Researcher: The target is an Hpt domain-containing protein, with this sequence: MQDISPTVDFPYLEGFAAGDFVVIDAVLGLFCEQAQIWMALLETDGDQWIDAVHTIKGAARGIGAFPLGEACERAEAVGPAGIGAVRRALDAALLEVEAYRQGLAVRQA

The starting minibinder is: DEEEEFIKQLEFLIGFAIDTAENAIELGVNEEKIKRIIGLILSRLRKAQPEVLDEEIEELFKEIEDKLINDPGFTLEDLLPEARELLAAIRRRQ

Predicted complex (target, then binder):
């Protein structure tokens, strides 16, 4: 229990831009746009997943999606066998990001 | 150091915006939406801690913002090289 990291550490992200929720929402919007592209790249044959995994790792760590970053790091080490874990972690991060953004929209209303 | 932390935040956010823009341009989707989101981020970041920005970085921010506001023909493809120059300036500061 105590070792379970949150799917997205939103308090970490909220430290950016002095808690400017307009910036935070905009950054998460870019993440959501990118995720659709990343999912497609992870499903293609060949080596396109390599650059995608590296990019996802940086983005994940930047927004506080640390388990997704760890999955990416493992995939870089083990190769294609790690892609499934990356996809599952990315799906989980997206669900949490979408829920969080919905909460921001309610607070702005 | 709070100044160093803010500069690292800028590097991440600008880099992430550039990566997003590159993919949007490559696939030809959502370019205007991505441009508007990036513009919002840049405007807010410049104003967050203006005293931390050196003159070169602040001038690059202002040039991009001015074009986003005043040039309706300024595209995401036009934005990308200017954003890269901004990122390079941020990295040089570190």
């Amino acid at each position: 229990m105590q070792d379970i990291s949150p799917t997205v550490d939103f308090p970490y992200l909220e430290g950016f831009a002095a808690g400017d929720f307009v910036v935070i929402d905009a950054v998460l919007g870019l993440f959501c746009e990118q995720a659709q592209i990343w999912m497609a790249l992870l499903e293609t044959d060949g080596d396109q997943w390599i650059d995608a995994v590296h990019t996802i790792k940086g983005a994940a760590r930047g927004i506080g999606a640390f388990p997704l970053g760890e999955a990416c790091e493992r995939a870089e080490a083990v190769g294609p066998a790690g892609i499934g874990a990356v996809r599952r972690a990315l799906d989980a991060a997206l669900l949490e990001v979408e829920a969080y953004r919905q909460g921001l929209a309610v607070r702005q209303a | 150091d709070e100044e160093e932390e803010f500069i690292k935040q800028l590097e991440f956010l600008i880099g992430f915006a550039i990566d997003t823009a590159e993919n949007a341009i490559e696939l030809g989707v959502n370019e205007e939406k991505i441009k508007r989101i990036i513009g919002l981020i840049l405007s807010r970041l410049r104003k967050a801690q203006p005293e931390v920005l050196d003159e070169e970085i602040e001038e690059l921010f202002k040039e991009i913002e001015d074009k986003l506001i005043n040039d309706p023909g300024f595209t995401l493809e036009d934005l990308l090289p200017e954003a890269r120059e901004l990122l390079a300036a941020i990295r040089r500061r570190q």

Modeller: All structures and binding effects here are computed, not measured, and may be mistaken.

Researcher: What happens with arginine in place of the binder's Lys33?

Modeller: Predicted binding is essentially unchanged. Either side chain reaches from helix 2 to form a salt bridge with target Glu33, suggesting that both supply the charge needed. The starting sequence remains the working design.

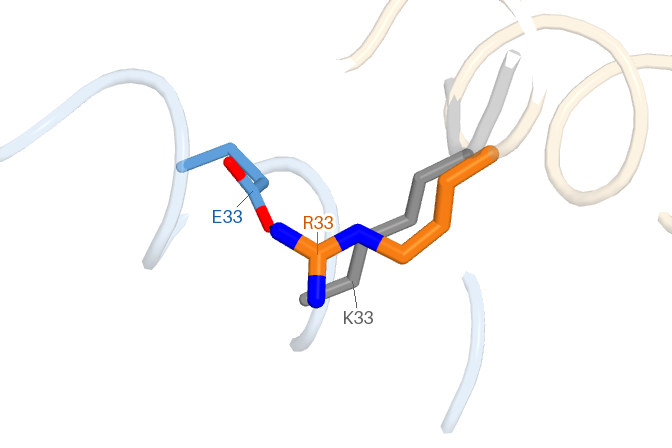
Arginine in place of Lys33 beside target Glu33, with the old side chain gray, the new one orange and target residues blue. Only one of the repeated predictions is pictured each time, with dashes for its possible hydrogen bonds; the text follows the consensus of the predictions, so the two can differ.

Researcher: What about leucine in place of Phe16, valine in place of Leu40 and glutamate in place of Arg44?

Modeller: This step is expected to reduce affinity and is dropped. The binder's Phe16, on helix 1, lies against target Val27, Leu30, Phe31, Gln34, Trp38 and Ala59; leucine retains only Leu30. Valine hardly reaches target Val22, and glutamate turns a salt bridge with target Asp20 into a meeting of like charges. Any of these could contribute.

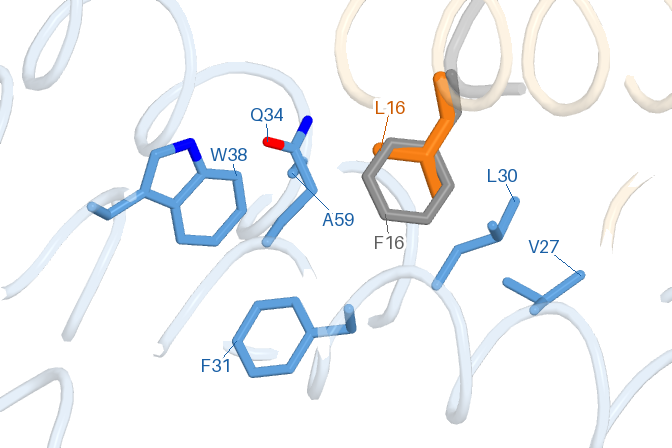
Leucine in place of Phe16, with target Val27, Leu30, Phe31 and Trp38.

Researcher: And glutamate in place of Asn23, valine in place of Ile37 and leucine in place of Val52?

Modeller: Predicted binding is weaker, so none is kept. Glutamate loses the hydrogen bond Asn23 makes to target Gln34, a possible cause. Valine preserves contact with target Ala26 and Leu30, while loop position 52 stays off the interface.

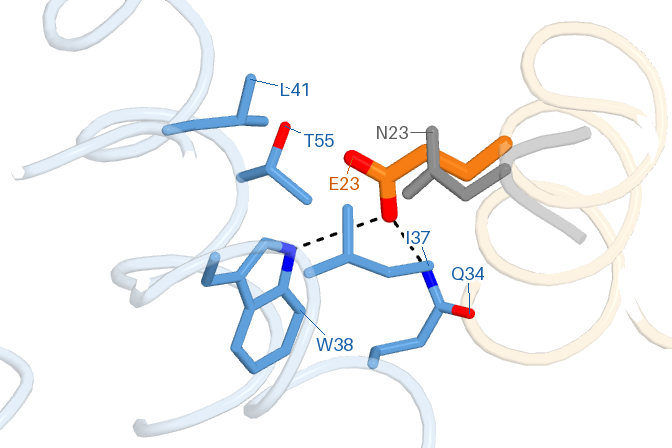
Glutamate in place of Asn23, with target Gln34, Ile37 and Trp38.

Researcher: How does valine in place of Gln9 fare?

Modeller: It is predicted to weaken binding, and glutamine stays. Valine still touches target Phe16, but its nonpolar side chain cannot reproduce the hydrogen bond to the backbone of target Ala17, which probably matters.

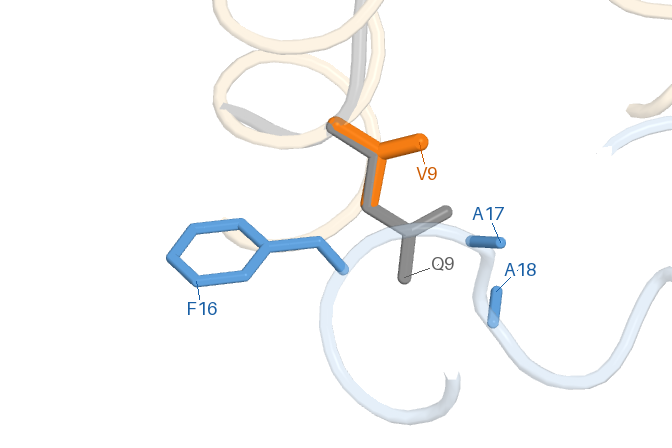
Valine in place of Gln9 near target Phe16 and Ala17, with the old binder overlaid on the new pose.

Researcher: Suppose we combine valine in place of Phe16, arginine in place of Ile34 and lysine in place of Arg44?

Modeller: Predicted binding is much weaker, and the step is discarded. No reliable binding arrangement emerges, so the new contacts are unknown. Shrinking the binder's broadly engaged Phe16 is one suspect, but the replacements cannot be separated.

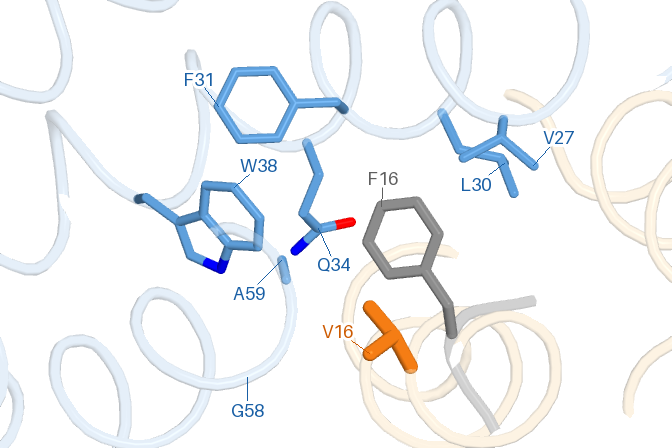
Valine in place of Phe16, with target Leu30, Phe31, Trp38 and Ala59.

Researcher: What of arginine in place of Gln9, leucine in place of Phe12 and methionine in place of Ile41?

Modeller: Together they are expected to reduce affinity and are set aside. Arginine hydrogen-bonds to target Tyr12 instead of Ala17. Leucine gives up the ring's contacts with target Phe16, Ala59, Gly62 and Ile63, merely grazing Gly58, and methionine loses target Ala26. The losses may outweigh the gains.

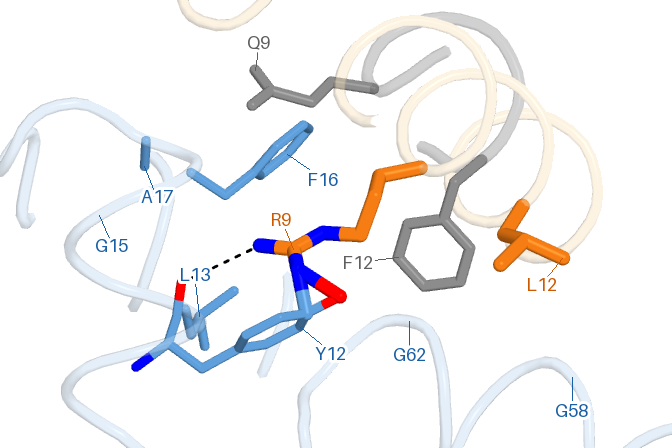
Arginine in place of Gln9 and leucine in place of Phe12, with target Tyr12, Phe16 and Gly58.

Researcher: And leucine in place of Asp19, lysine in place of Ile34 and tyrosine in place of Arg44?

Modeller: These are predicted to weaken binding greatly, so the working design stands. The binder shifts, with leucine against target Thr55, lysine paired with Glu33, and tyrosine hydrogen-bonded to the target backbone from Phe16 to Ala18. These gains apparently cannot offset losses that include the salt bridge to target Asp20.

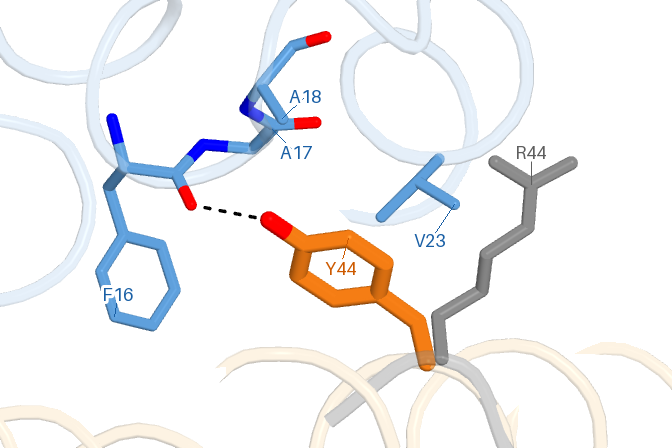
Tyrosine in place of Arg44 near target Phe16, Ala17 and Ala18, with the old binder overlaid on the new pose.

Researcher: What does threonine in place of Ile34 do?

Modeller: Predicted binding is weaker, and isoleucine remains. Threonine hydrogen-bonds to target Glu33, but the binder's Asn30 loses its own bond there. Isoleucine's contact with target Leu30 also goes, so a polar exchange seems to cost hydrophobic packing.

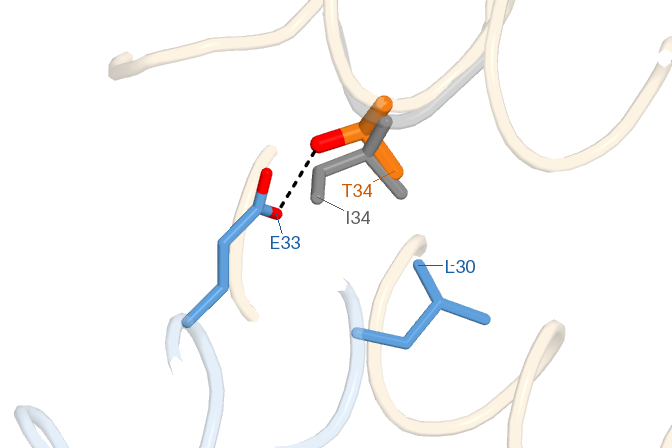
Threonine in place of Ile34, with target Leu30 and Glu33.

Researcher: And glutamine in place of Arg44, alone?

Modeller: That is expected to reduce affinity sharply and is not adopted. Arginine pairs its charge with target Asp20 while lying along Val22 and Val23. Shorter, neutral glutamine keeps only Val23, suggesting that charge and reach both count.

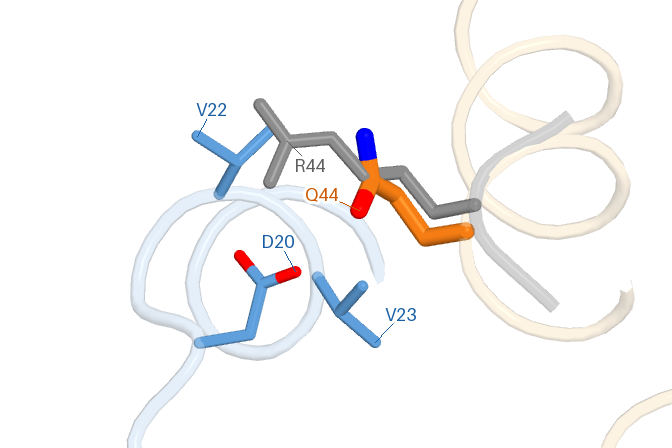
Glutamine in place of Arg44, with target Asp20, Val22 and Val23.

Researcher: How about glutamate in place of Leu13, phenylalanine in place of Leu40 and leucine in place of Ile41?

Modeller: Predicted binding is far weaker, and we keep the working design. The complex is too uncertain to interpret. The original residues cover target Val22, Ala26, Val27 and Leu30, a nonpolar surface that may tolerate added charge or altered shape poorly.

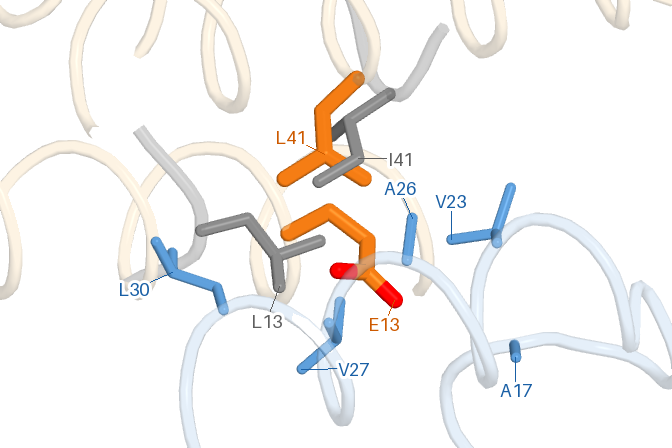
Leucine in place of Ile41 and glutamate in place of Leu13, with target Ala26, Val27 and Leu30.

Researcher: What about tyrosine in place of Leu13?

Modeller: It is predicted to weaken binding, so leucine stays. Tyrosine keeps target Val27 and adds Phe16 and Val23, but the binder's Phe12 loses target Ala59 and its Arg44 sits less snugly against Asp20. The bulkier ring may disturb its neighbours.

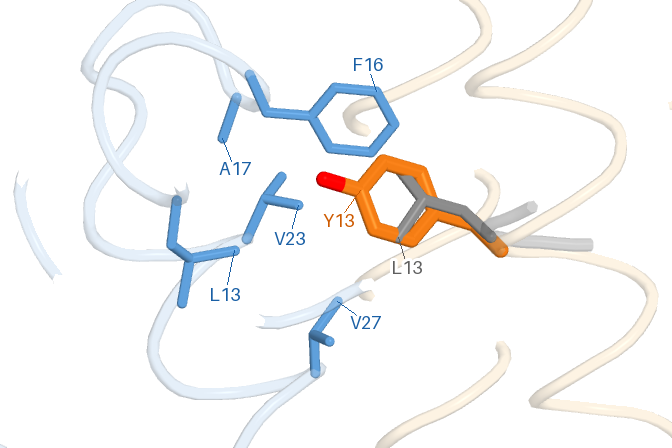
Tyrosine in place of Leu13, with target Phe16, Val23 and Val27.

Researcher: And aspartate in place of Phe12?

Modeller: Predicted binding is much stronger, and this becomes the working design. The ring's contacts vanish, aspartate settles against target Arg61, and the binder shifts. Its Glu5 and Gln9 now engage target Tyr12, and its Phe6 meets target Phe16, though helix 1 loses contact with target Val27. Opposite charges may help, but no salt bridge to Arg61 appears, and the gain could come from the new seating.

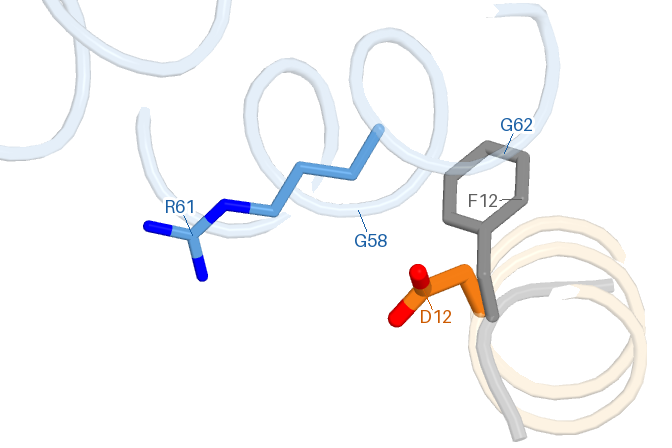
Aspartate in place of Phe12 near target Gly58, Arg61 and Gly62, with the old binder overlaid on the new pose.

Researcher: From there, what about glutamine in place of Glu5, glutamine in place of Phe6 and histidine in place of Leu10?

Modeller: This step is expected to reduce affinity greatly and is dropped. Position 5 still touches target Tyr12, but positions 6 and 10 both release target Phe16. That ring probably prefers nonpolar neighbours.

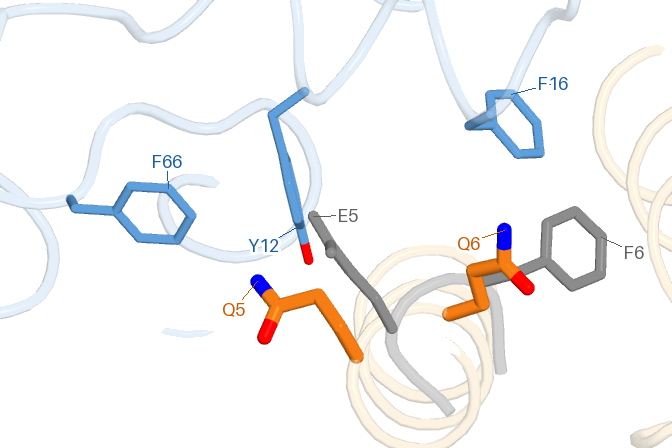
Glutamine in place of both Glu5 and Phe6, with target Tyr12 and Phe16.

Researcher: And leucine in place of Ala17, arginine in place of Gln49 and alanine in place of Arg93?

Modeller: They are expected to enhance affinity, and all join the working design. Leucine only brushes target Leu30, while positions 49 and 93, in a loop and helix 4, make no lasting contact. Elsewhere, the binder's Asn23 hydrogen-bonds to target Gln34 and its Ile41 meets Ala26, while other contacts fade. The contacts do not clearly explain the gain or credit any one replacement.

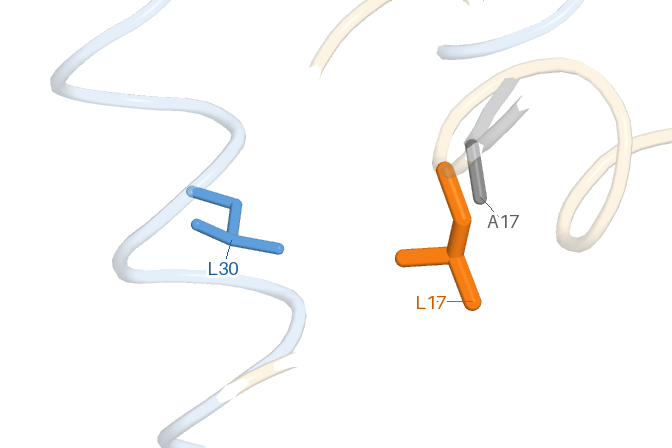
Leucine in place of Ala17, with target Leu30.

Researcher: What does isoleucine in place of Leu45 change?

Modeller: Predicted binding stays about level, so leucine is retained. Isoleucine keeps target Phe16 and trades Val23 for Ala17, apparently an even hydrophobic exchange.

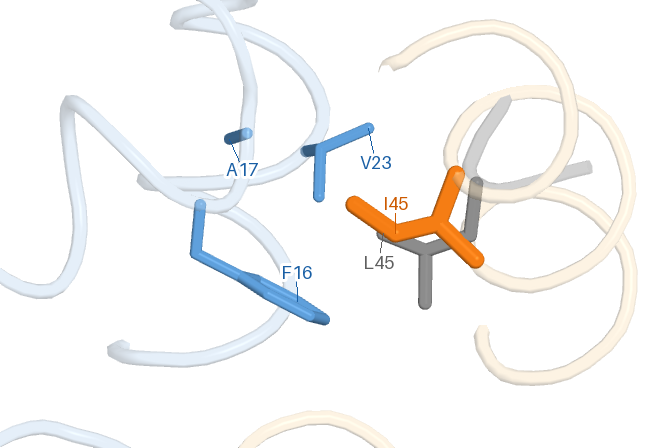
Isoleucine in place of Leu45, with target Phe16, Ala17 and Val23.

Researcher: And asparagine in place of Asp19?

Modeller: Little change in affinity is expected, and aspartate stays. Both rest against target Thr55, so the charge seems dispensable. A new hydrogen bond from the binder's Arg49 to the backbone of target Gly15 brings no evident benefit.

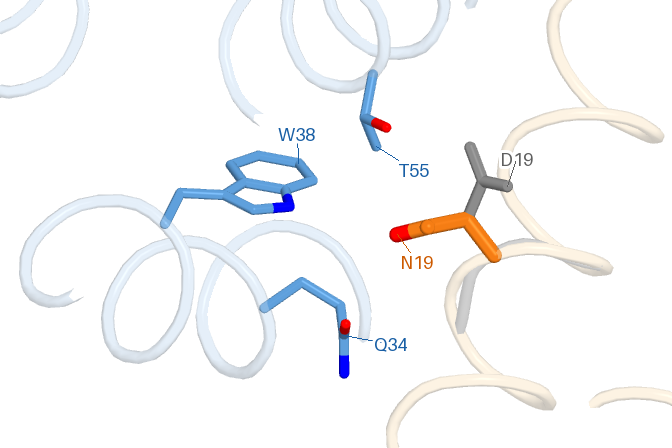
Asparagine in place of Asp19, with target Gln34, Trp38 and Thr55.

Researcher: How about methionine in place of Leu40?

Modeller: Predicted binding is much the same, leaving the working design as it is. Either nonpolar side chain covers target Val22.

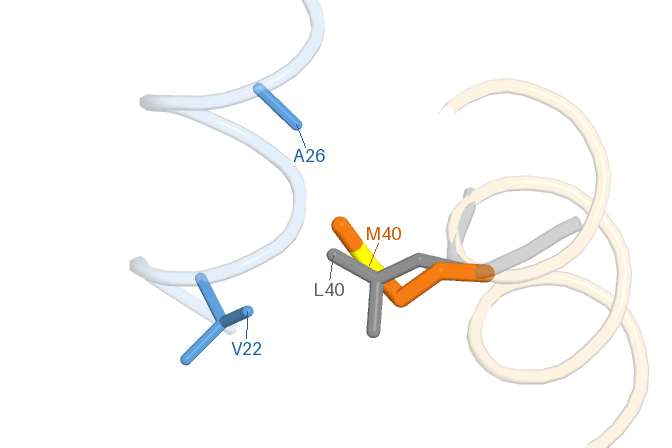
Methionine in place of Leu40, with target Val22 and Ala26.

Researcher: And aspartate in place of Glu5, aspartate in place of Gln9 and valine in place of Ile41?

Modeller: They are predicted to weaken binding substantially and are not kept. Each shortens a side chain. Position 5 loses target Tyr12, position 9 hydrogen-bonds to Tyr12 but loses the backbone of target Gly62, and valine loses target Ala26. Insufficient reach is a plausible shared cause.

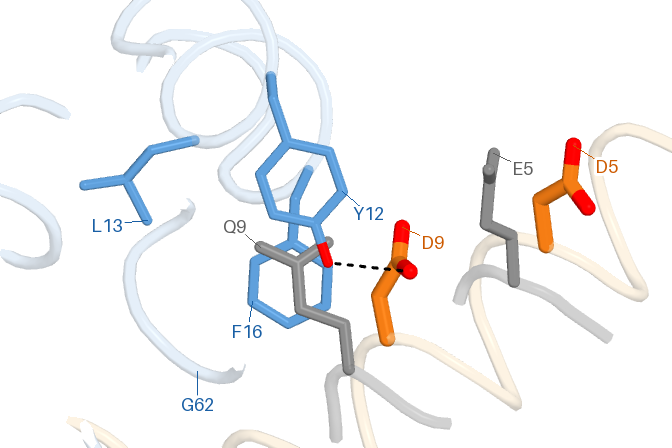
Aspartate in place of both Gln9 and Glu5, with target Tyr12, Phe16 and Gly62.

Researcher: Which design comes out best overall?

Modeller: The one carrying Asp12, Leu17, Arg49 and Ala93. Its modelled interface is confident, and its predicted binding is much stronger than at the start.

Its sequence is: DEEEEFIKQLEDLIGFLIDTAENAIELGVNEEKIKRIIGLILSRLRKARPEVLDEEIEELFKEIEDKLINDPGFTLEDLLPEARELLAAIRRAQ

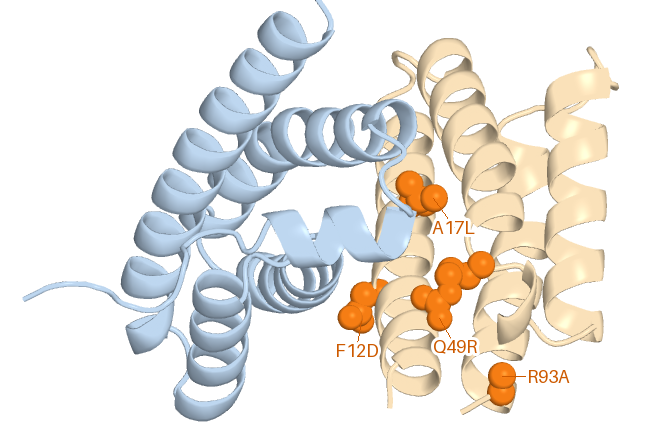
The final complex, with the target pale blue, the binder pale orange and side chains that differ from the start as orange spheres.

Researcher: What does this target want from a binder?

Modeller: The predictions favor nonpolar cover from two helices, with well-placed polar partners. Target Phe16 is surrounded by the binder's Phe6, Leu10, Leu13 and Leu45. The binder's own Phe16 spans the patch around target Leu30, Phe31 and Trp38, while its Ile37, Leu40 and Ile41 cover the target surface from Val22 to Leu30. Much of the support for these side chains comes from combined replacements.

Single replacements argue more directly for aspartate at binder position 12 beside target Arg61 and, in the starting pose, for arginine at 44 facing Asp20, a hydrogen-bonding glutamine at 9 and a hydrophobic isoleucine at 34. Binder Asn23 bonds to target Gln34, and either lysine or arginine at 33 pairs with target Glu33. Positions 19, 40 and 45 tolerate conservative swaps.

The predictions argue against removing the positive charge at 44, putting bulky tyrosine at 13, shrinking the ring at 16, or surrounding target Phe16 with polar replacements at 6 and 10.